The starting design is a 76-residue minibinder against a C-type lysozyme inhibitor domain-containing protein from Chitinimonas. It lays its first helix across the target's sheet and runs its fifth strand alongside a target loop. All structures and binding effects here are predicted, not measured.

Target sequence: MRRHLYLSALLVLAGCASNPFSKQAVPPGASSTSSLPSLGELFSSGPKLVGSRWVWVETKTPSAKLAAPSTGMYLLDFGTEGFIRLTVDCNRGSAKYTLDGKDFKAGQAALTRMNCAPGGLSSRFTADLGKAERAELSEGNLLLSLPANTGVMRFAPLKSSRYVCTNKLKFGLVNLPGSDVAIEFDGRFFRAAQVASGVGMTYEGEGVRFQKKGDEAMLDLGEQALRNCRLLAAKS

Starting binder: MDMEKLREHVLARMLLLEDEFEVKFDYKNMKVEEGEDSISVEISGIDEDGDKRRAYISVYKEDGEFYVDYKIKREN

This is the structural model for those sequences.
Amino acid sequence: MRRHLYLSALLVLAGCASNPFSKQAVPPGASSTSSLPSLGELFSSGPKLVGSRWVWVETKTPSAKLAAPSTGMYLLDFGTEGFIRLTVDCNRGSAKYTLDGKDFKAGQAALTRMNCAPGGLSSRFTADLGKAERAELSEGNLLLSLPANTGVMRFAPLKSSRYVCTNKLKFGLVNLPGSDVAIEFDGRFFRAAQVASGVGMTYEGEGVRFQKKGDEAMLDLGEQALRNCRLLAAKS
Amino acid sequence: MDMEKLREHVLARMLLLEDEFEVKFDYKNMKVEEGEDSISVEISGIDEDGDKRRAYISVYKEDGEFYVDYKIKREN
């Protein structure tokens, strides 16, 4: 409980969520469903990652702090048990992972091979991820520790909103540090920076133009145009 | 040999696409081509809206690194 707040990633995870005081103590490894998966897991020494999404903020070493680049995105998405969906700059990929308590291990990633804009840290990010050996939650952040105290990768949780548009097209909006946003559409993320706008807010970048005013929005993405988009009434 | 890791990456990509696009792939009818350091898969399935989706997945190893090239599209 007090060591690590966690919400079950099993079936009932949203309110994750709802790990209040849980039901009853279930013997370790005994039950499934919503019985103490929260008690045994909530009071375990490790984080519960399934269902969570994270954006890389920085890697801190004994001698320096390496901030995530201001271009592209570096994301870990733990939507599926045992695999991480990766966004690494302009590339996407996956890696197998295991987590036993705080003992974290990611396998070698497989990534797409798009040419990203200069200034990225893809090789460093994937190499560090592959070396990470410990995962912990601290102040709402995910920390992945590298061997021999050589560094700690810090990730902030992703907060996102969703829009529904004409023809039931949907996209996600993620607010990034600063004034940038990321658009999630058709399984990809597109980073856009705020630009001058006469009415509402306009963001452009990576082939995306996004405008919003109140709960209304529009999105241009390559040759696609999403119109009459409205913010879904969901939190965050 | 790295063939087991290539198969693992292909499986990972198929599972991740199923989750991301809410599609159930028909694994009995997928087409698989295996090379020395590569695997390619073509597979189709039905998404939650009842639309047919087709995915093309290639995983390969080059210079010690694993790479994936994939796309998924709606069929007419």
């Amino acid at each position: 409980m007090r060591r690590h707040l966690y919400l079950s990633a099993l079936l009932v995870l949203a309110g994750c969520a709802s790990n209040p005081f849980s039901k009853q103590a279930v013997p370790p490894g005994a039950s499934s469903t919503s019985s103490l998966p929260s008690l045994g897991e909530l009071f375990s020494s490790g984080p519960k990652l399934v269902g969570s999404r994270w954006v890389w903020v920085e890697t801190k070493t004994p001698s320096a702090k390496l901030a995530a680049p201001s271009t592209g995105m570096y994301l870990l998405d733990f939507g599926t048990e045992g695999f991480i969906r990766l966004t690494v700059d302009c590339n996407r990929g996956s890696a197998k992972y295991t987590l036993d308590g705080k003992d974290f291990k990611a396998g070698q990633a497989a990534l797409t091979r798009m040419n990203c804009a200069p200034g990225g840290l893809s090789s460093r990010f994937t190499a560090d991820l592959g070396k990470a050996e410990r995962a912990e939650l601290s102040e709402g952040n995910l920390l992945l520790s590298l061997p021999a105290n050589t560094g700690v990768m810090r990730f902030a949780p992703l907060k996102s909103s969703r829009y529904v548009c004409t023809n039931k097209l949907k996209f996600g909006l993620v607010n990034l540090p600063g004034s940038d946003v990321a658009i999630e559409f058709d399984g990809r993320f597109f980073r856009a920076a705020q630009v001058a706008s006469g009415v509402g807010m306009t963001y452009e970048g990576e082939g995306v133009r996004f405008q919003k005013k109140g709960d209304e929005a529009m999105l241009d993405l390559g040759e696609q145009a999403l119109r009459n988009c409205r913010l879904l009434a969901a939190k965050s | 040999m790295d063939m087991e890791k290539l198969r693992e990456h292909v499986l990972a990509r198929m599972l991740l696409l199923e989750d991301e696009f809410e599609v159930k792939f028909d694994y009995k009818n997928m087409k698989v081509e295996e090379g020395e350091d590569s695997i390619s898969v073509e597979i189709s399935g039905i998404d939650e809206d009842g639309d047919k989706r087709r995915a093309y997945i290639s995983v390969y190893k080059e210079d010690g690194e694993f790479y994936v090239d994939y796309k998924i599209k709606r069929e007419n």

Along the binder's helix, A12 and L15 rest against target F83, and L16 against target R85 and S94. On either side, binder E8 and E20 form salt bridges with target K96 and R85, respectively. On the fifth strand, F66 and V68 pair backbone to backbone with target L111, while binder Y60, E62 and Y67 gather around target R113. This design is the first lead.

## L16P+D19R

L16P+D19R brings a large predicted loss in affinity. Proline at binder position 16 still touches target R85 but gives up S94. Binder D19 only grazed target T80, whereas arginine gains a salt bridge to target D77 and a hydrogen bond to the G79 backbone. Proline probably strains the helix, and binder R13 now sits near the like-charged target R85, though neither mutation is tested alone.

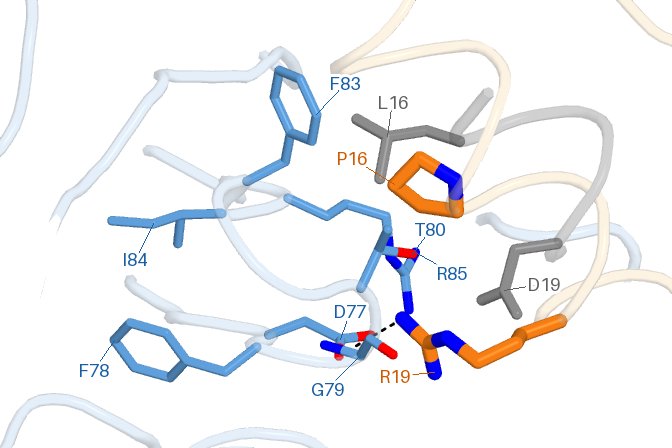
L16P+D19R near target D77, G79 and R85, with old side chains in gray, new ones in orange and target residues in blue. Dashes in these pictures mark polar contacts in a single prediction; the text follows the consensus of the predictions, so the two can differ.

## E8D+F21L

With E8D+F21L, the binder is expected to end up binding worse. On the helix, the shorter D8 keeps the salt bridge to target K96 but no longer lies against it. Binder F21 leaned on target D186, while leucine finds no lasting partner. Reduced packing at either site could explain the drop.

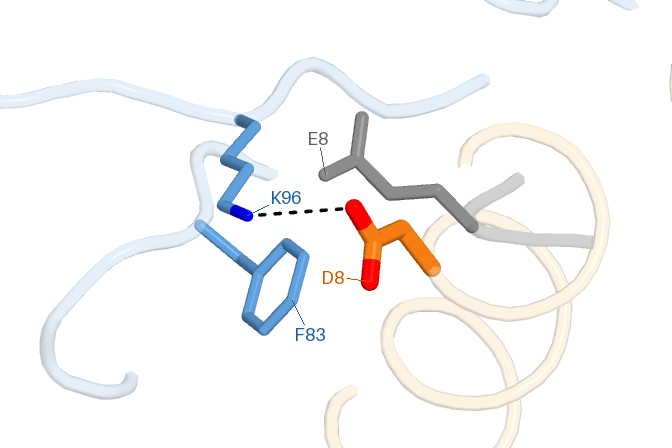
E8D beside target F83 and K96.

## E20D+Y67E

Against the current lead, E20D+Y67E is predicted to be a far weaker binder. The mutations shorten the helix residue that pairs with target R85 and remove the strand's aromatic ring beside target R113. The mutant cannot be placed reliably on the target, so its contacts are unknown.

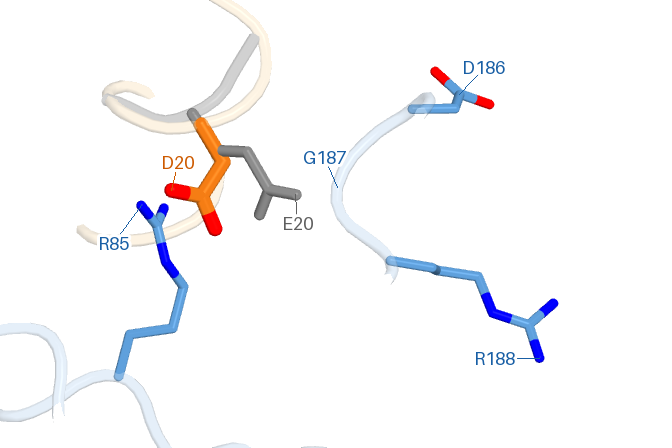
E20D laid onto the earlier design's pose, near target R85 and G187.

## H9L+E62D

When H9L+E62D is introduced, the modelled complex is much weaker. Helix residue H9 had hydrogen-bonded to the backbone of target Q108 and nestled against A109 and A110, while fourth-strand E62 paired with target R113. Leucine's side chain cannot hydrogen-bond and aspartate has less reach, but without a dependable structure these remain possible explanations.

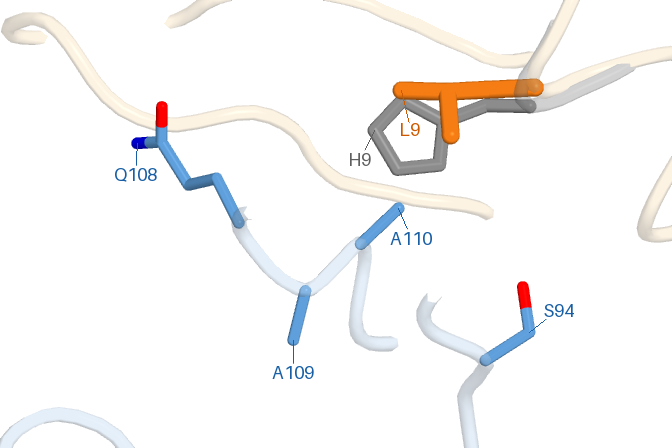
H9L overlaid on the earlier design's pose, beside target Q108, A109 and A110.

## F21Y+Y27K

F21Y+Y27K is computed to bind more tightly than the current lead. Tyrosine adds a hydroxyl to the ring at helix position 21, and simple packing against target D186 becomes a hydrogen bond. Binder loop position 27 has no stable target contact before or after. The new bond is a plausible contributor, although the pair does not isolate it. Both mutations carry forward into the new lead.

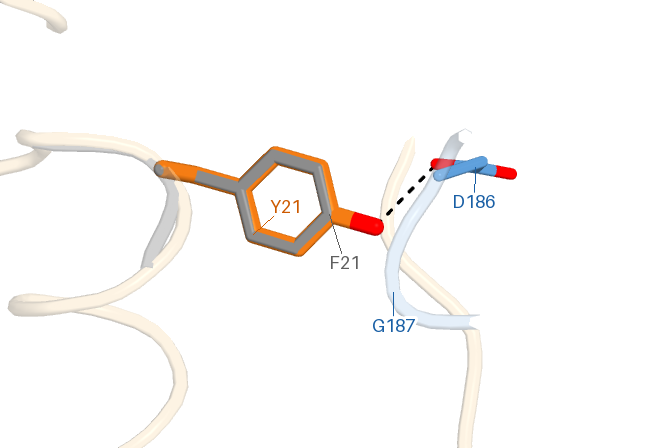
F21Y near target D186 and G187, with the old binder laid onto the new pose.

## E20D+S44A

With E20D+S44A, predicted binding comes out about equal to the current lead's. Binder D20 keeps the salt bridge to target R85 but loses the hydrogen bond to the G187 backbone. The binder shifts and its D19 also pairs with R85, perhaps compensating. Position 44, on the third strand, stays out of the interface.

This tolerance points toward Y67E as the trouble in E20D+Y67E, though the backgrounds differ. The lead is unchanged.

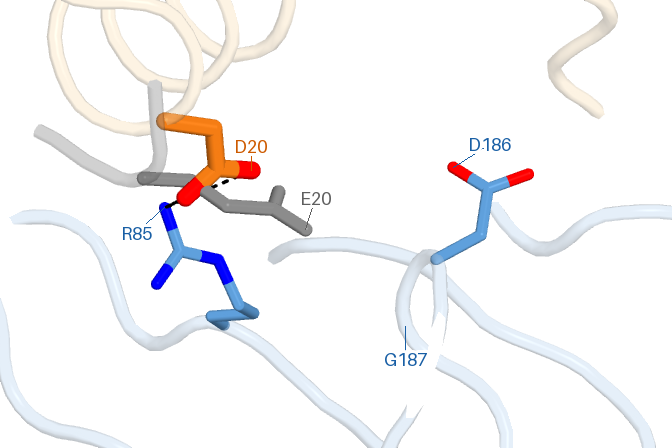
E20D alongside target R85, D186 and G187.

## L11F+E34D

L11F+E34D gives essentially no change in predicted affinity. Helix residue L11 had no regular partner, whereas phenylalanine reaches target S18, N19, P20 and F83 as the binder repositions. Second-strand position 34 engages the target in neither form. More contact need not mean a better design, and neither mutation is kept.

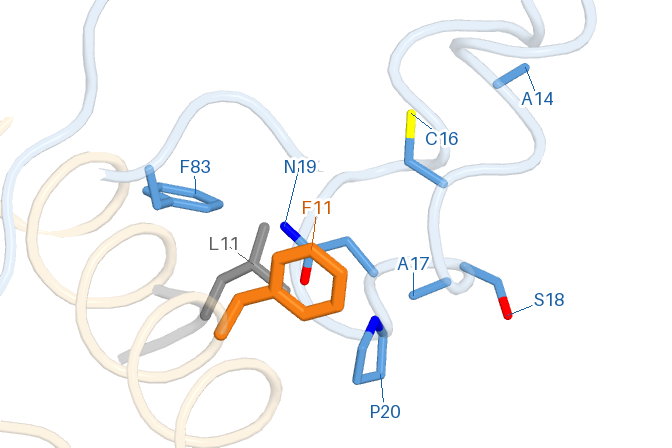
L11F among target S18, N19, P20 and F83.

## R7M+Y67K

As for R7M+Y67K, the binder is predicted to bind far worse. Helix position 7 makes no lasting target contact either way. On the binder's fifth strand, K67 lies against target R113 as the tyrosine did. An aromatic ring is a good neighbor for arginine, so putting another positive charge there is the likelier cause.

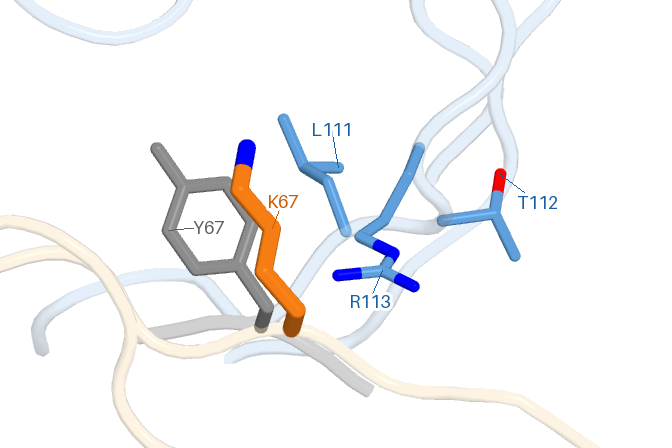
Y67K next to target L111, T112 and R113.

## R13M+Y21F

Versus the current lead, R13M+Y21F is expected to be about as good a binder. Helix position 13 trades a hydrogen bond to the backbone of target G93 for packing against it, and position 21 makes a similar trade at target D186. Meanwhile, binder H9 gains a hydrogen bond to target S94. Neither original bond seems indispensable, which cautions against giving Y21 all the credit for the earlier gain. The lead keeps R13 and Y21.

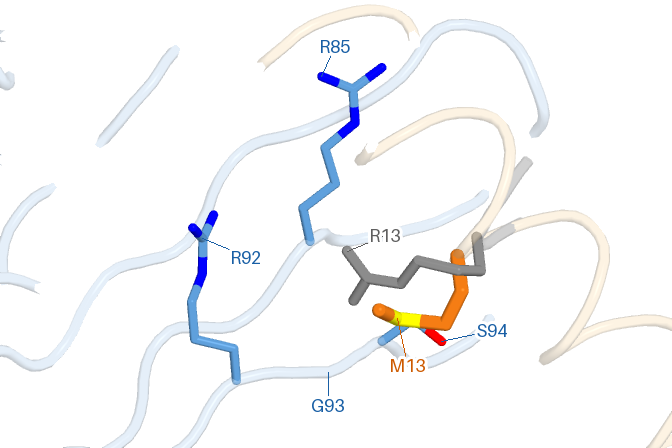
R13M near target R85, G93 and S94.

## E65H+Y70E

Introducing E65H+Y70E leaves the modelled complex about as tight as before. Both sit on the binder's fifth strand, where position 65 continues to brush target Q108. Binder Y70 only skimmed target R92 and T112, and glutamate forms a salt bridge with R92. However, the binder moves and its V68 loses packing against target L111 and T112, possibly cancelling the benefit. The pair is set aside.

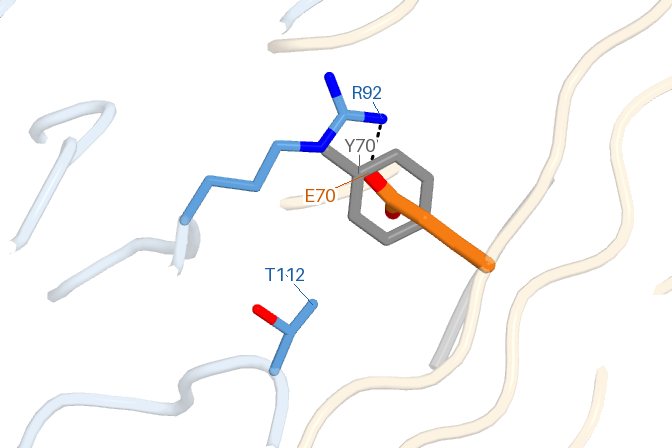
Y70E with target R92 and T112.

## E8Y+R13K

E8Y+R13K is computed to bind much more loosely than the current lead. Binder Y8 still lies against target F83 and K96 but cannot form the salt bridge. Binder K13 loses the hydrogen bond to target G93 and, unlike methionine, offers no packing in exchange. Either loss along the helix could matter.

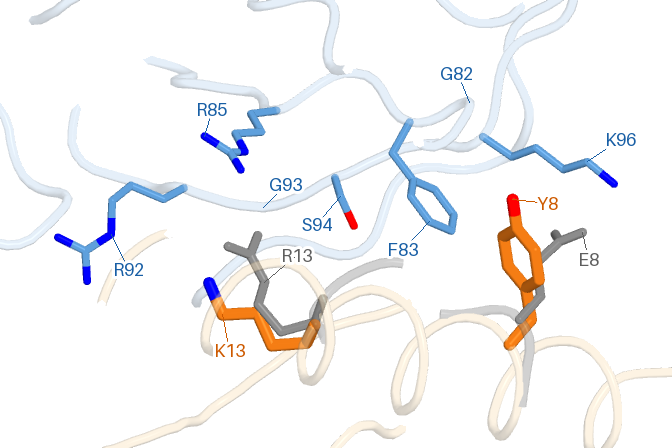
E8Y+R13K across from target F83, G93 and K96.

## D51Q+V68W

With D51Q+V68W, predicted binding comes out far weaker. Fourth-strand position 51 loses only a faint contact with target K168. Binder W68 preserves the backbone pairing with target L111 and adds a hydrogen bond to the R92 backbone. Yet the binder shifts, separating its L15 from target F83 and breaking the salt bridge from its D49 to target K170. Making room for tryptophan may come at the expense of these distant contacts.

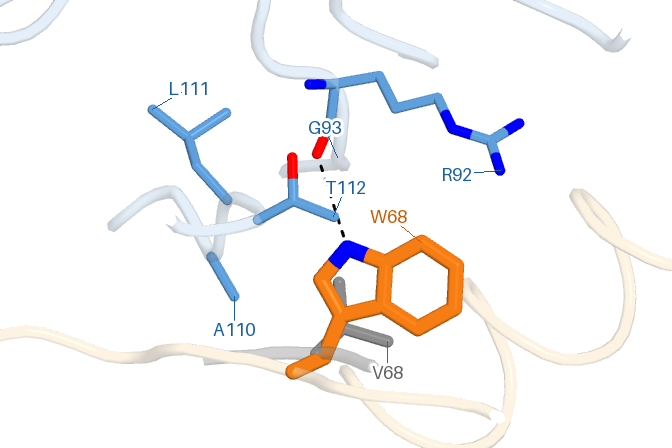
V68W beside target R92, L111 and T112.

## E20M+E34D

E20M+E34D produces a steep fall in predicted affinity. Binder M20 touches target R85, but the salt bridge is gone, as is the hydrogen bond to target G187. E34D again sits outside the interface and was tolerated alongside L11F, so suspicion falls on the missing negative charge at position 20.

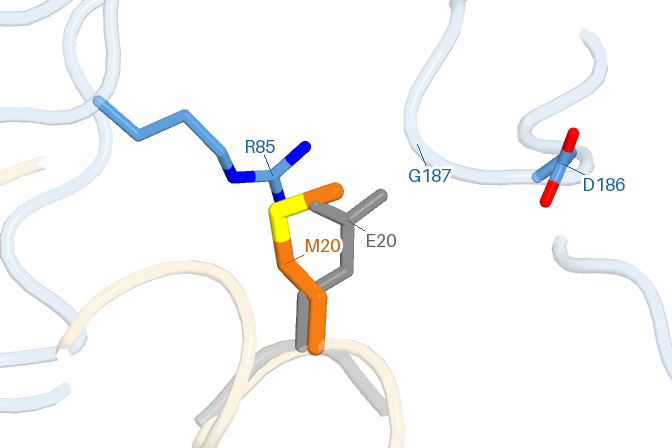
E20M facing target R85, D186 and G187.

## L15S+E22Y

Given L15S+E22Y, the binder is expected to end up binding better. Serine at helix position 15 retains contact with target F83 and adds a hydrogen bond to target E81. In the binder's loop, Y22 settles against target R162, where glutamate had no consistent partner. Nearby, binder L16 now reaches target F83, and binder D19 hydrogen-bonds to target T80.

A small hydroxyl side chain may suit this polar edge, and a ring may suit the arginine, but their shares cannot be separated. Both mutations join the lead.

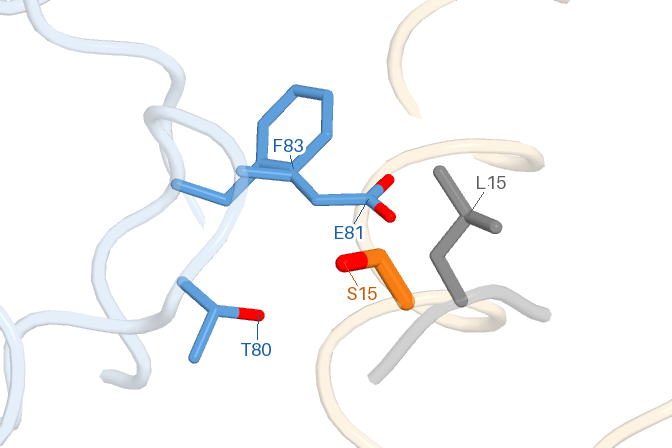
L15S by target T80, E81 and F83.

## A12G+D19G

Compared with the current lead, A12G+D19G is predicted to be much the weaker binder. Binder G12 scarcely reaches target F83, against which alanine fitted, and binder G19 loses the hydrogen bonds to target T80. As the binder shifts, its L16 leaves target F83 and I84. Glycine also tends to destabilize helices, which may compound the lost contacts.

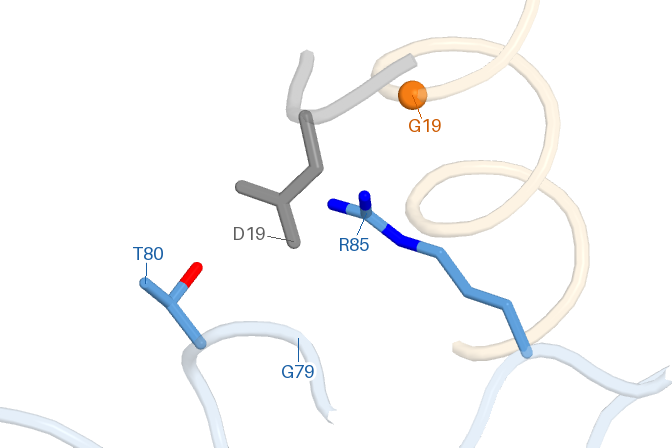
D19G near target G79, T80 and R85.

## What the target favors

The best design carries F21Y+Y27K and L15S+E22Y. It is predicted to bind far better than the start, with a confidently modelled interface.

Final binder: MDMEKLREHVLARMSLLEDEYYVKFDKKNMKVEEGEDSISVEISGIDEDGDKRRAYISVYKEDGEFYVDYKIKREN

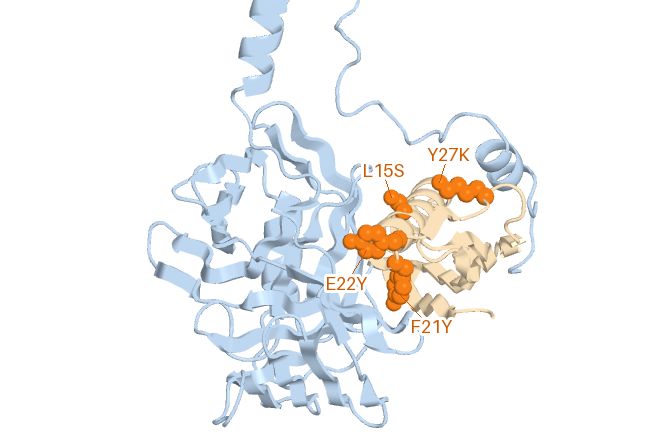
The final complex, with the target in pale blue, the binder in pale orange and side chains changed from the start as orange spheres.

The predictions favor an intact binder helix with compact nonpolar residues, A12 and L16, over target F83. Acids flank them: E8 for target K96 and E20 for target R85, although aspartate can serve at 20. Hydrogen-bonding side chains appear to suit binder positions 9, 15 and 19, facing target Q108, E81 and T80. Aromatic rings seem to fit at 21 beside target D186, at 22 beside R162 and at 67 beside R113, which also pairs with binder E62. The fifth strand's F66 and V68 hold the backbone pairing with target L111.

Because mutations came in pairs, the warnings are inferences. The predictions argue against proline or glycine on the binder helix's contact face, removing the charge at 8 or 20, replacing the ring at 21 with leucine, putting either charge at 67, or crowding position 68 with a bulky side chain.